Mutating a nanobody against a DUF3783 protein

The target is a DUF3783 domain-containing protein from Eubacteriales.

Target sequence: MAASREKVLYFEPQPSEQTAALKTVLVRMGVRIKNVEAVSAGQTVGFLLNRKGFEPTDETADAPSAPMMVLDGFTEKRLDILLREMKAYGVSVPYKAMVTEHNIGWTLSDLFTELVREHEAMHQ

Starting nanobody: QLQLVESGGGLVQAGGSMRLSCAASGSIVIYTMGWHRQAPGKQRELVAAISPRKTYYDDSVKGRFTISRDNTKNTVYLQMNSLKVEDTAVYYCARLFVSLRGPTYWGQGTQVTVSS

This is the structural model for those sequences.
């Protein structure tokens, strides 16, 4: 059986009812999940994903103030399925990003800051 | 609706230099801006990006291309040095989003042709 290459970094400031539902969706789809701790918010996305070339740092940073997801290894078809399943299970995580060559070197904290900025600009 | 207009493209000999400009219709100060290129028969690919805190360069252009911005003129630049025939493409300025399935706002593109 081939292991899925899809992975989700998930951060939440505190546990909520949707956490179990989200994990159910990810398990059903065979998607790996990593729960990120607040102390790791200063680490890069690449390090948190265990990507080659990304080493841990001593950098600290403010943790995200809301739940966020960072997605790696999804095709468009698999992403469509994930979003439909999340909606069907009542899961809403408004701050989501796909890993790119551009953002993989950002800290989780910086990525969250940009997601908030973008969300505010889109919803004035 | 942010509008982006590229300029500065044209014909240049290999080894030469060229600077592309991208004028935005509004403030770009808080945005991530990028330059992409699309060669004939290929997919559009990100070449360089600039955000308030970080820059990015594709490995194929690192050391030869420099992205910069002038926030008072709402303009993004791509300085291209040591040009190669392989750099021939239509170059597009873009406003990039990191949000999942966020829109990308594109300019019209400017042709860069590098002759040997």
């Amino acid at each position: 059986m081939a292991a899925s290459r899809e992975k989700v970094l998930y951060f939440e400031p505190q546990p909520s009812e949707q956490t179990a539902a989200l994990k159910t969706v990810l398990v059903r789809m065979g998607v790996r999940i990593k729960n990120v701790e607040a102390v790791s918010a200063g680490q890069t996305v690449g390090f948190l994903l265990n990507r080659k070339g990304f080493e841990p740092t001593d950098e600290t940073a403010d943790a995200p103030s809301a739940p966020m997801m960072v997605l790696d290894g999804f095709t468009e078809k698999r992403l469509d399925i994930l979003l439909r399943e999340m909606k069907a299970y009542g899961v809403s995580v408004p701050y989501k990003a796909m890993v790119t060559e551009h953002n993989i070197g950002w800290t989780l904290s910086d990525l969250f800051t940009e997601l908030v900025r973008e969300h505010e600009a889109m919803h004035q | 609706q942010l509008q982006l207009v590229e300029s500065g493209g044209g014909l240049v000999q290999a080894g030469g230099s060229m600077r592309l400009s991208c004028a935005a219709s509004g403030s770009i100060v808080i945005y991530t801006m990028g330059w992409h290129r699309q060669a004939p028969g290929k997919q559009r690919e990100l070449v360089a990006a600039i955000s308030p805190r970080k820059t990015y360069y594709d490995d194929s252009v690192k050391g030869r291309f420099t992205i910069s911005r002038d926030n008072t003129k709402n303009t993004v630049y791509l300085q291209m040095n040591s040009l190669k025939v392989e750099d021939t493409a239509v170059y597009y300025c873009a406003r990039l989003f990191v949000s999942l399935r966020g829109p990308t706002y594109w300019g019209q593109g400017t042709q860069v042709t590098v002759s040997s």

All structures and binding outcomes here are computed predictions, not laboratory measurements.

1. Problem: What does L100I do in the nanobody's CDR3 loop (numbered sequentially)? Solution: Predicted affinity is essentially unchanged, so the starting design remains the baseline. The branched isoleucine trades target Leu71 for Leu83 in the same hydrophobic patch, keeping the backbone hydrogen bond to target Lys96.

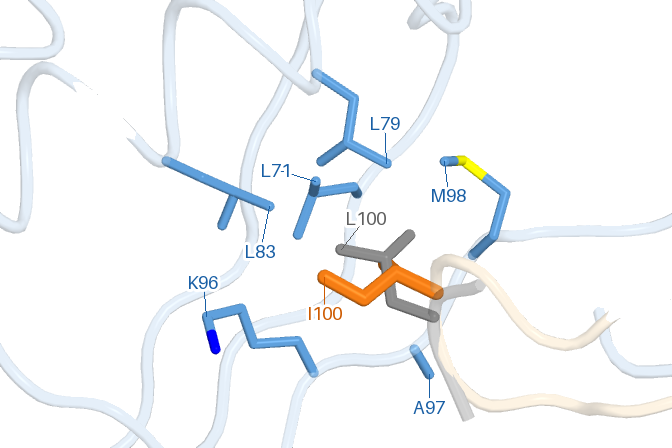
L100I near target Leu71, Leu79 and Leu83, with the old side chain gray, the new one orange and target residues blue. Each close-up shows one of several predicted models, with close polar atoms joined by dashes; the description keeps to bonds found in a majority of the models.

2. Problem: How does L100I+R101D fare? Solution: It underperforms in silico. Binder Arg101 forms salt bridges with target Glu76 and Asp80, whereas aspartate pairs with target Lys96 instead. Since L100I alone is neutral, the charge reversal is the likely cause.

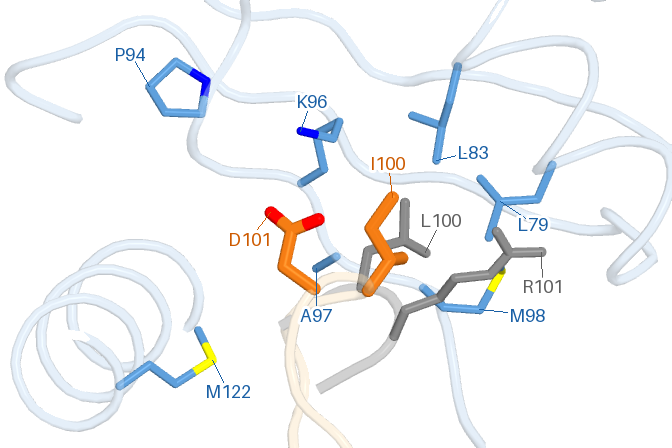
L100I+R101D with target Leu79, Leu83 and Lys96.

3. Problem: What about I30T+G102Y, in CDR1 and CDR3? Solution: The design is about level with the baseline and is not kept. The smaller threonine only grazes target Arg117, where isoleucine packed, while tyrosine adds contact with target Glu118 and Met122. Gains and losses may cancel.

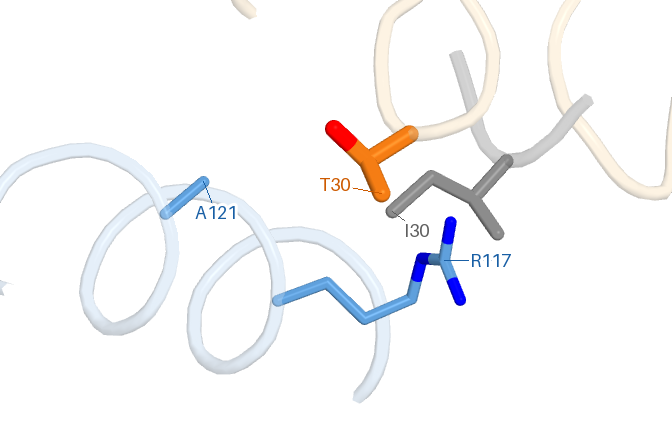
I30T beside target Arg117 and Ala121.

4. Problem: What follows from T32I+R53V, in CDR1 and CDR2? Solution: Predicted affinity rises, and this becomes the baseline. Isoleucine rests against target His102, Trp106 and Glu114, which threonine hardly reached. Valine gives up a salt bridge to target Asp110 but still touches it, and removes a positive charge near target Arg117. Fuller packing and less repulsion could both contribute.

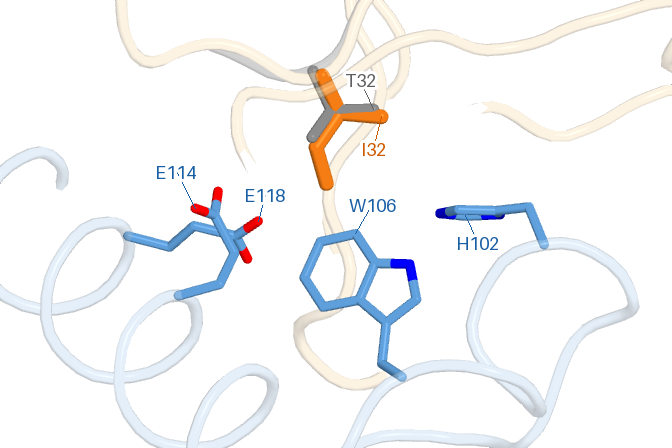
T32I with target His102, Trp106 and Glu114.

5. Problem: What does R101D do by itself? Solution: Predicted affinity falls sharply. Arginine bridged to target Glu76 and Asp80 and lay against Leu79, but the aspartate variant cannot be placed reliably. An acid is probably repelled by this acidic helix.

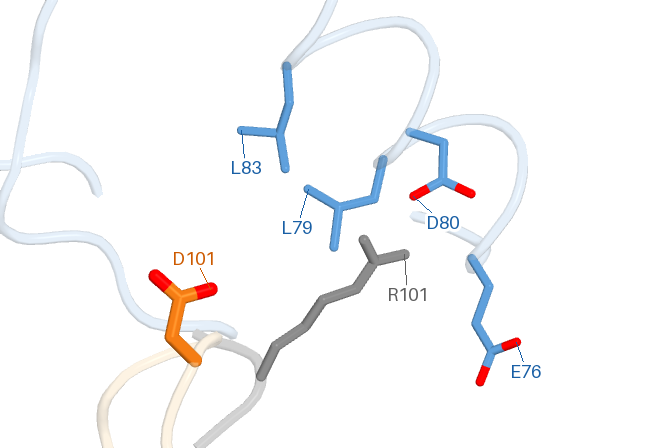
R101D with target Glu76, Leu79 and Asp80.

6. Problem: How does CDR3 respond to F97I+L100Q? Solution: The design is far inferior by the score. Binder Ile97 keeps phenylalanine's partners, but Gln100 loses target Leu71, Leu83 and Ala97, and the nanobody shifts. A polar amide plausibly suits this greasy patch poorly, though neither mutation is tested alone.

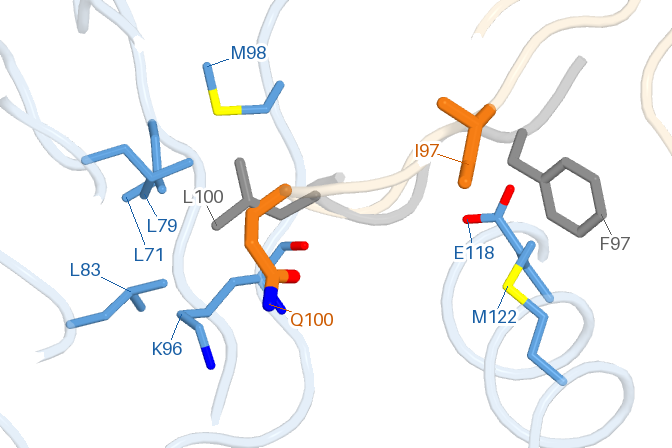
F97I+L100Q with target Leu71, Leu83, Glu118 and Met122.

7. Problem: What does L100I do on the current baseline? Solution: It outperforms in silico and is carried forward. Isoleucine lets go of target Leu71 but retains Leu79, Leu83, Lys96, Ala97 and Met98, while binder Val98 gains a backbone hydrogen bond to target Met98. That bond also appeared in design 1, so the contacts do not fully explain the different outcome.

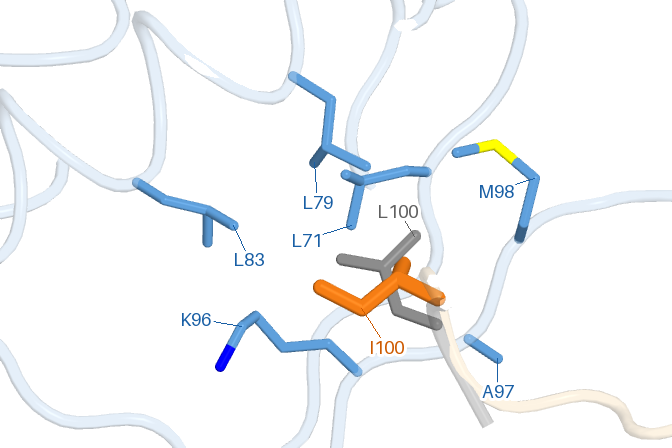
L100I among target Leu79, Leu83 and Met98.

8. Problem: How does I30T+G102Y fare in this setting? Solution: Predicted affinity is much lower. Threonine loses target Arg117, and tyrosine now meets target His102. The nanobody shifts, separating its Ile32 from target His102 and its Val53 from target Trp106 and Asp110. The once neutral pair seems to disturb the residues adopted since.

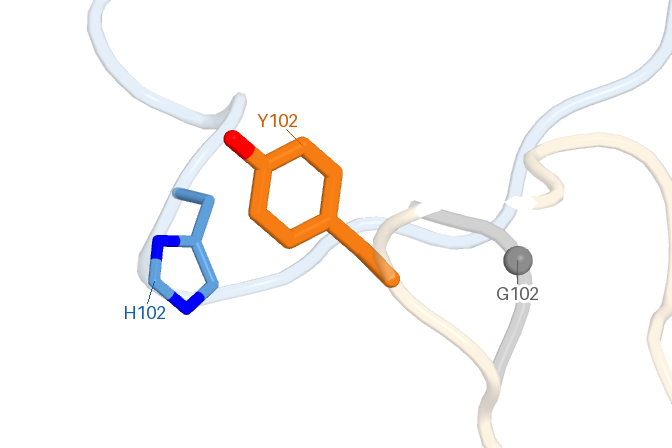
G102Y near target His102, with the old binder laid onto the new pose.

9. Problem: What happens with R95L+I100L in CDR3? Solution: The design underperforms heavily in silico. With leucine restored, contact with target Leu83 and the backbone bond to target Met98 disappear. Binder position 95 has no stable target contact either way, yet the drop exceeds design 7's gain, suggesting that Arg95 matters indirectly, perhaps by shaping the loop.

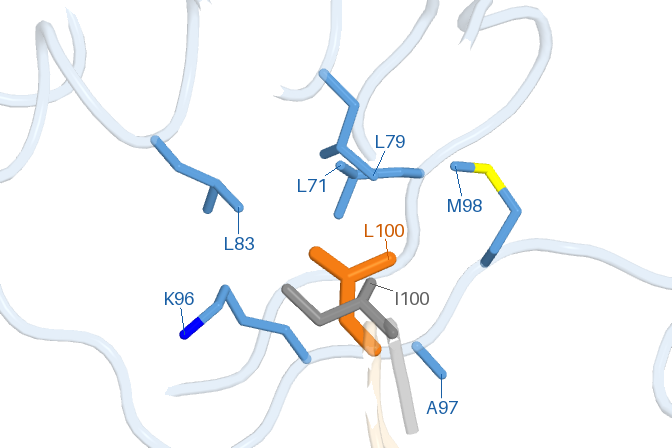
I100L with target Leu79, Leu83 and Met98.

10. Problem: What does R101D do now that the baseline carries Ile100? Solution: Predicted affinity again falls steeply. The salt bridges to target Glu76 and Asp80 vanish, and aspartate merely brushes target Pro94, Lys96 and Met122. A new bridge from binder Lys54 to target Asp110 evidently cannot compensate.

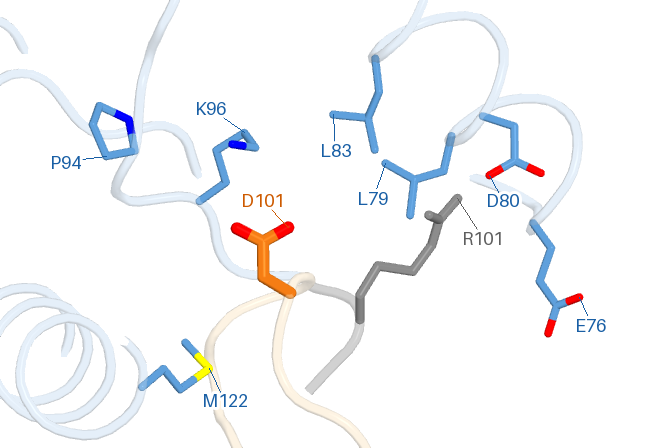
R101D with target Glu76, Asp80 and Lys96.

11. Problem: What is the effect of V98R in CDR3? Solution: By the score, it is far inferior. Valine nestles among target Trp106, Leu111, Glu114 and Leu115, with its backbone bonded to target Met98 and Glu118. Arginine yields no dependable binding arrangement, probably because it is too long and polar for this pocket.

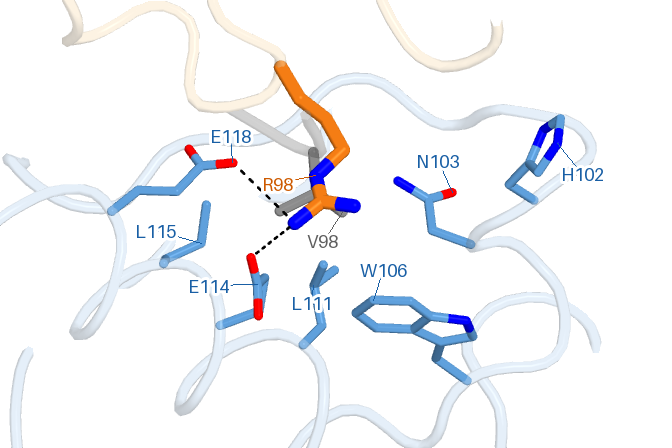
V98R among target Trp106, Leu111 and Leu115.

12. Problem: Where does K54G+R101D lead? Solution: Predicted affinity is far lower. In the baseline, binder Lys54 contacts target Gly105 and Trp106, and binder Arg101 holds the acidic helix, but this variant's placement is uncertain. R101D alone causes a large drop, so the glycine need not be responsible.

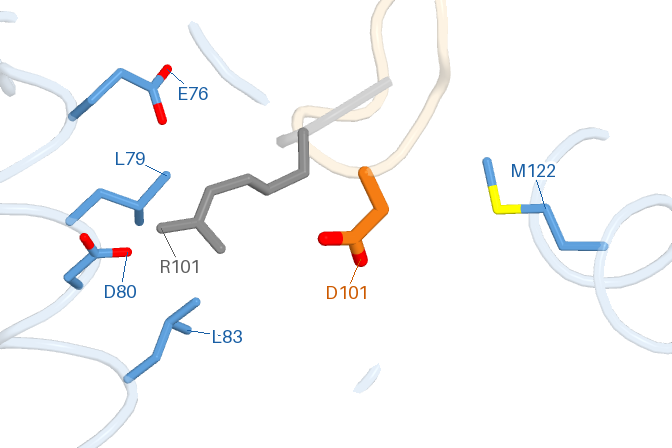
R101D near target Glu76 and Asp80, with the variant laid onto the earlier pose.

13. Problem: How does Y31D+R95M, in CDR1 and CDR3, compare? Solution: It underperforms by a wide margin in silico. Neither original residue touches the target consistently. Aspartate bridges to target Arg117 but sits near the like charge of Glu114, while methionine only skims target Arg117. Binder Ile32 also loses target Glu114. Repulsion, the removal of binder Arg95, or both could be responsible.

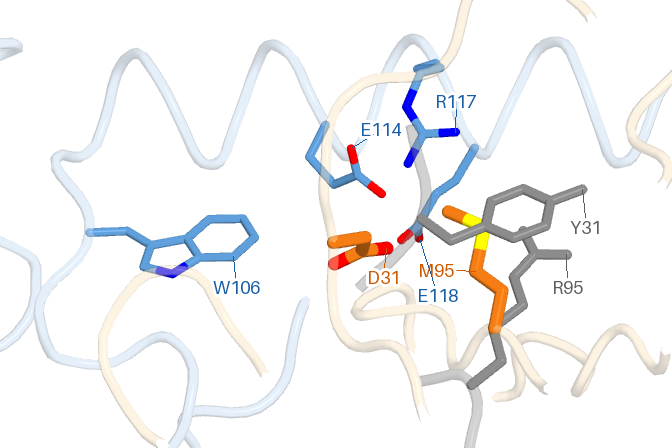
Y31D+R95M with target Glu114 and Arg117.

14. Problem: What does Y56R do in CDR2? Solution: Predicted affinity falls a long way. Tyrosine lay against the target loop at Glu101 and His102, whereas arginine moves to target Trp106 and bridges to Asp110. The new charge pair appears a poor substitute for aromatic packing on that loop.

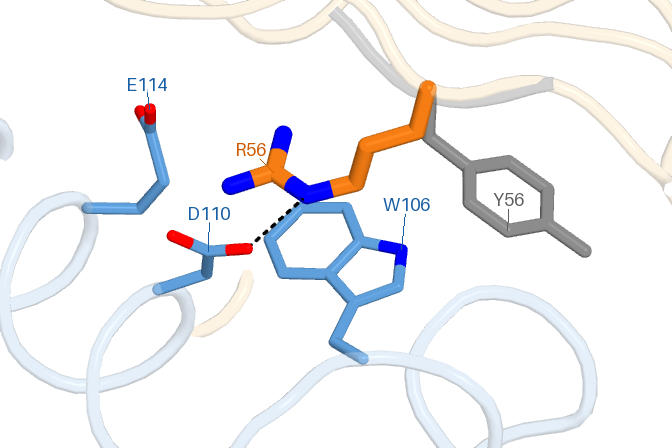
Y56R with target Trp106 and Asp110, the old binder laid onto the new pose.

15. Problem: What about K54R, which preserves the charge in CDR2? Solution: It is inferior by the score. Arginine exchanges lysine's hydrogen bond to the target Gly105 backbone for a salt bridge with Asp110. Binder Val53 meanwhile loses target Trp106 and Asp110, which may outweigh the bridge.

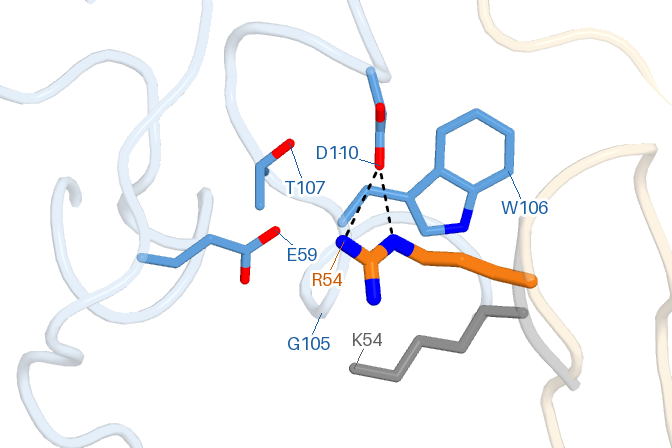
K54R with target Gly105, Trp106 and Asp110.

16. Problem: What comes of S51R+R101M, in CDR2 and CDR3? Solution: Predicted affinity is much lower. Binder Arg51 stays against target Trp106 and adds a bridge to Asp110, but uncharged methionine cannot pair with target Glu76 and Asp80. Together with R101D, this suggests that binder position 101 needs its positive charge, although S51R may share the blame.

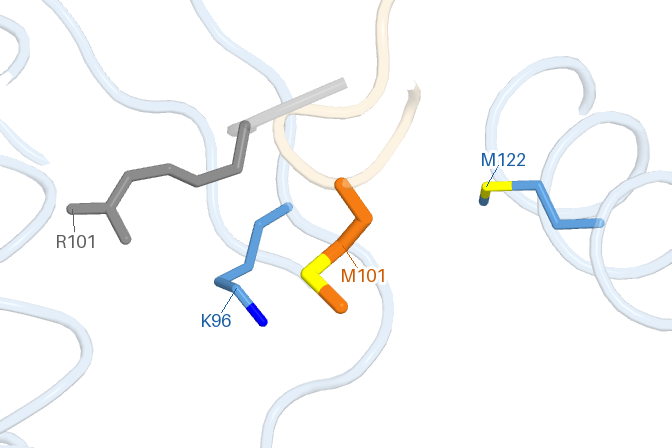
R101M near target Lys96 and Met122, the old binder laid onto the new pose.

17. Problem: How does A49H+S99K, in the same loops, perform? Solution: It greatly underperforms in silico. Histidine contacts target Trp106 where alanine touched His102. Lysine keeps the backbone bond to target Glu118 but loses serine's side-chain bond, and the nanobody shifts. Either position may lack room for a larger residue.

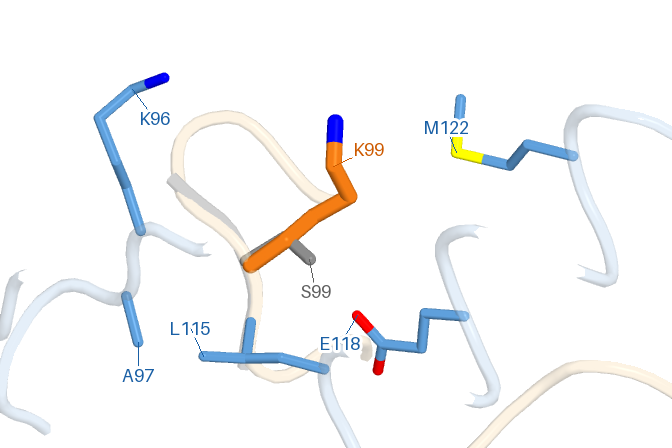
S99K with target Lys96, Leu115 and Glu118.

18. Problem: What results from I28V+K54G, in CDR1 and CDR2? Solution: Predicted affinity is higher, and both mutations are kept. Binder position 28 has no lasting target contact before or after, and glycine gives up lysine's contacts with target Gly105 and Trp106. Binder Ala49 and Ser51 also lose packing, while framework Leu46 gains target Glu101. These contacts do not readily explain the gain, though glycine might let CDR2 relax.

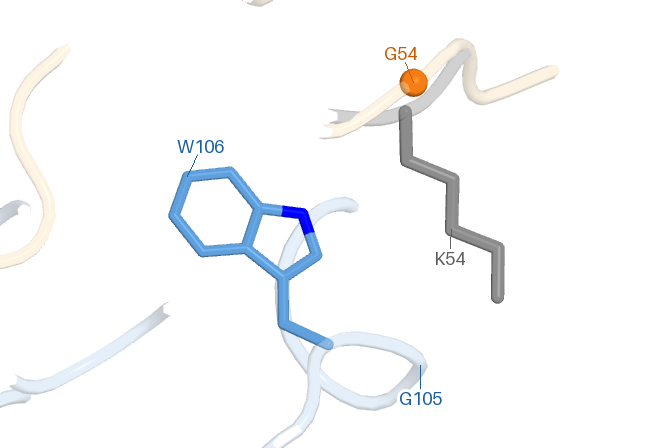
K54G beside target Gly105 and Trp106.

The best design overall is design 18, carrying I28V+T32I+R53V+K54G+L100I. Its predicted affinity is far higher than the starting nanobody's, and its interface is modelled with confidence.

Final nanobody: QLQLVESGGGLVQAGGSMRLSCAASGSVVIYIMGWHRQAPGKQRELVAAISPVGTYYDDSVKGRFTISRDNTKNTVYLQMNSLKVEDTAVYYCARLFVSIRGPTYWGQGTQVTVSS

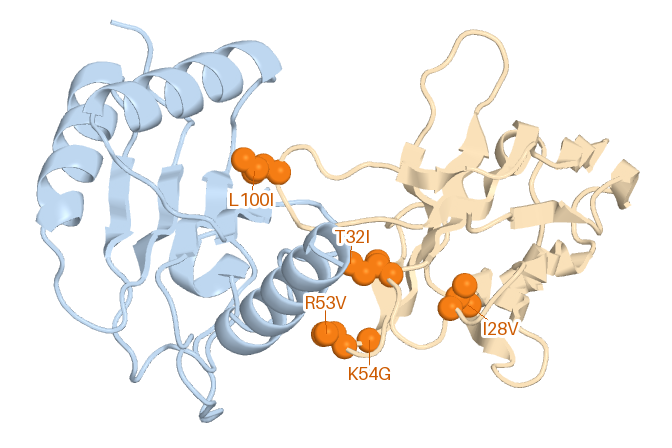
The final complex, with the target pale blue, the binder pale orange and side chains that differ from the start as orange spheres.

Against this target, the predictions favor a binder anchored through CDR3. Compact Val98 fits among target Trp106, Leu111 and Leu115, and small, polar Ser99 hydrogen-bonds to target Glu118. Hydrophobic Ile100 covers target Leu79 and Leu83, while positive Arg101 pairs with target Glu76 and Asp80. The loop's backbone also bonds to the target strand at Lys96 and Met98.

Around that anchor, the predictions favor uncharged packing: binder Ile30 on target Arg117, binder Ile32 and Val53 around target Trp106, and aromatic binder Tyr56 on target Glu101 and His102. Binder Arg95 seems worth keeping despite having no regular target partner.

They disfavor an acid at binder position 101 and arginine at 98 or 56, and, less certainly, a polar residue at 100 or added bulk at 49 and 99. A new salt bridge to target Asp110 is not enough to raise predicted affinity in any design that gains one. Finally, a neutral mutation deserves retesting after other changes, since its predicted effect can move in either direction.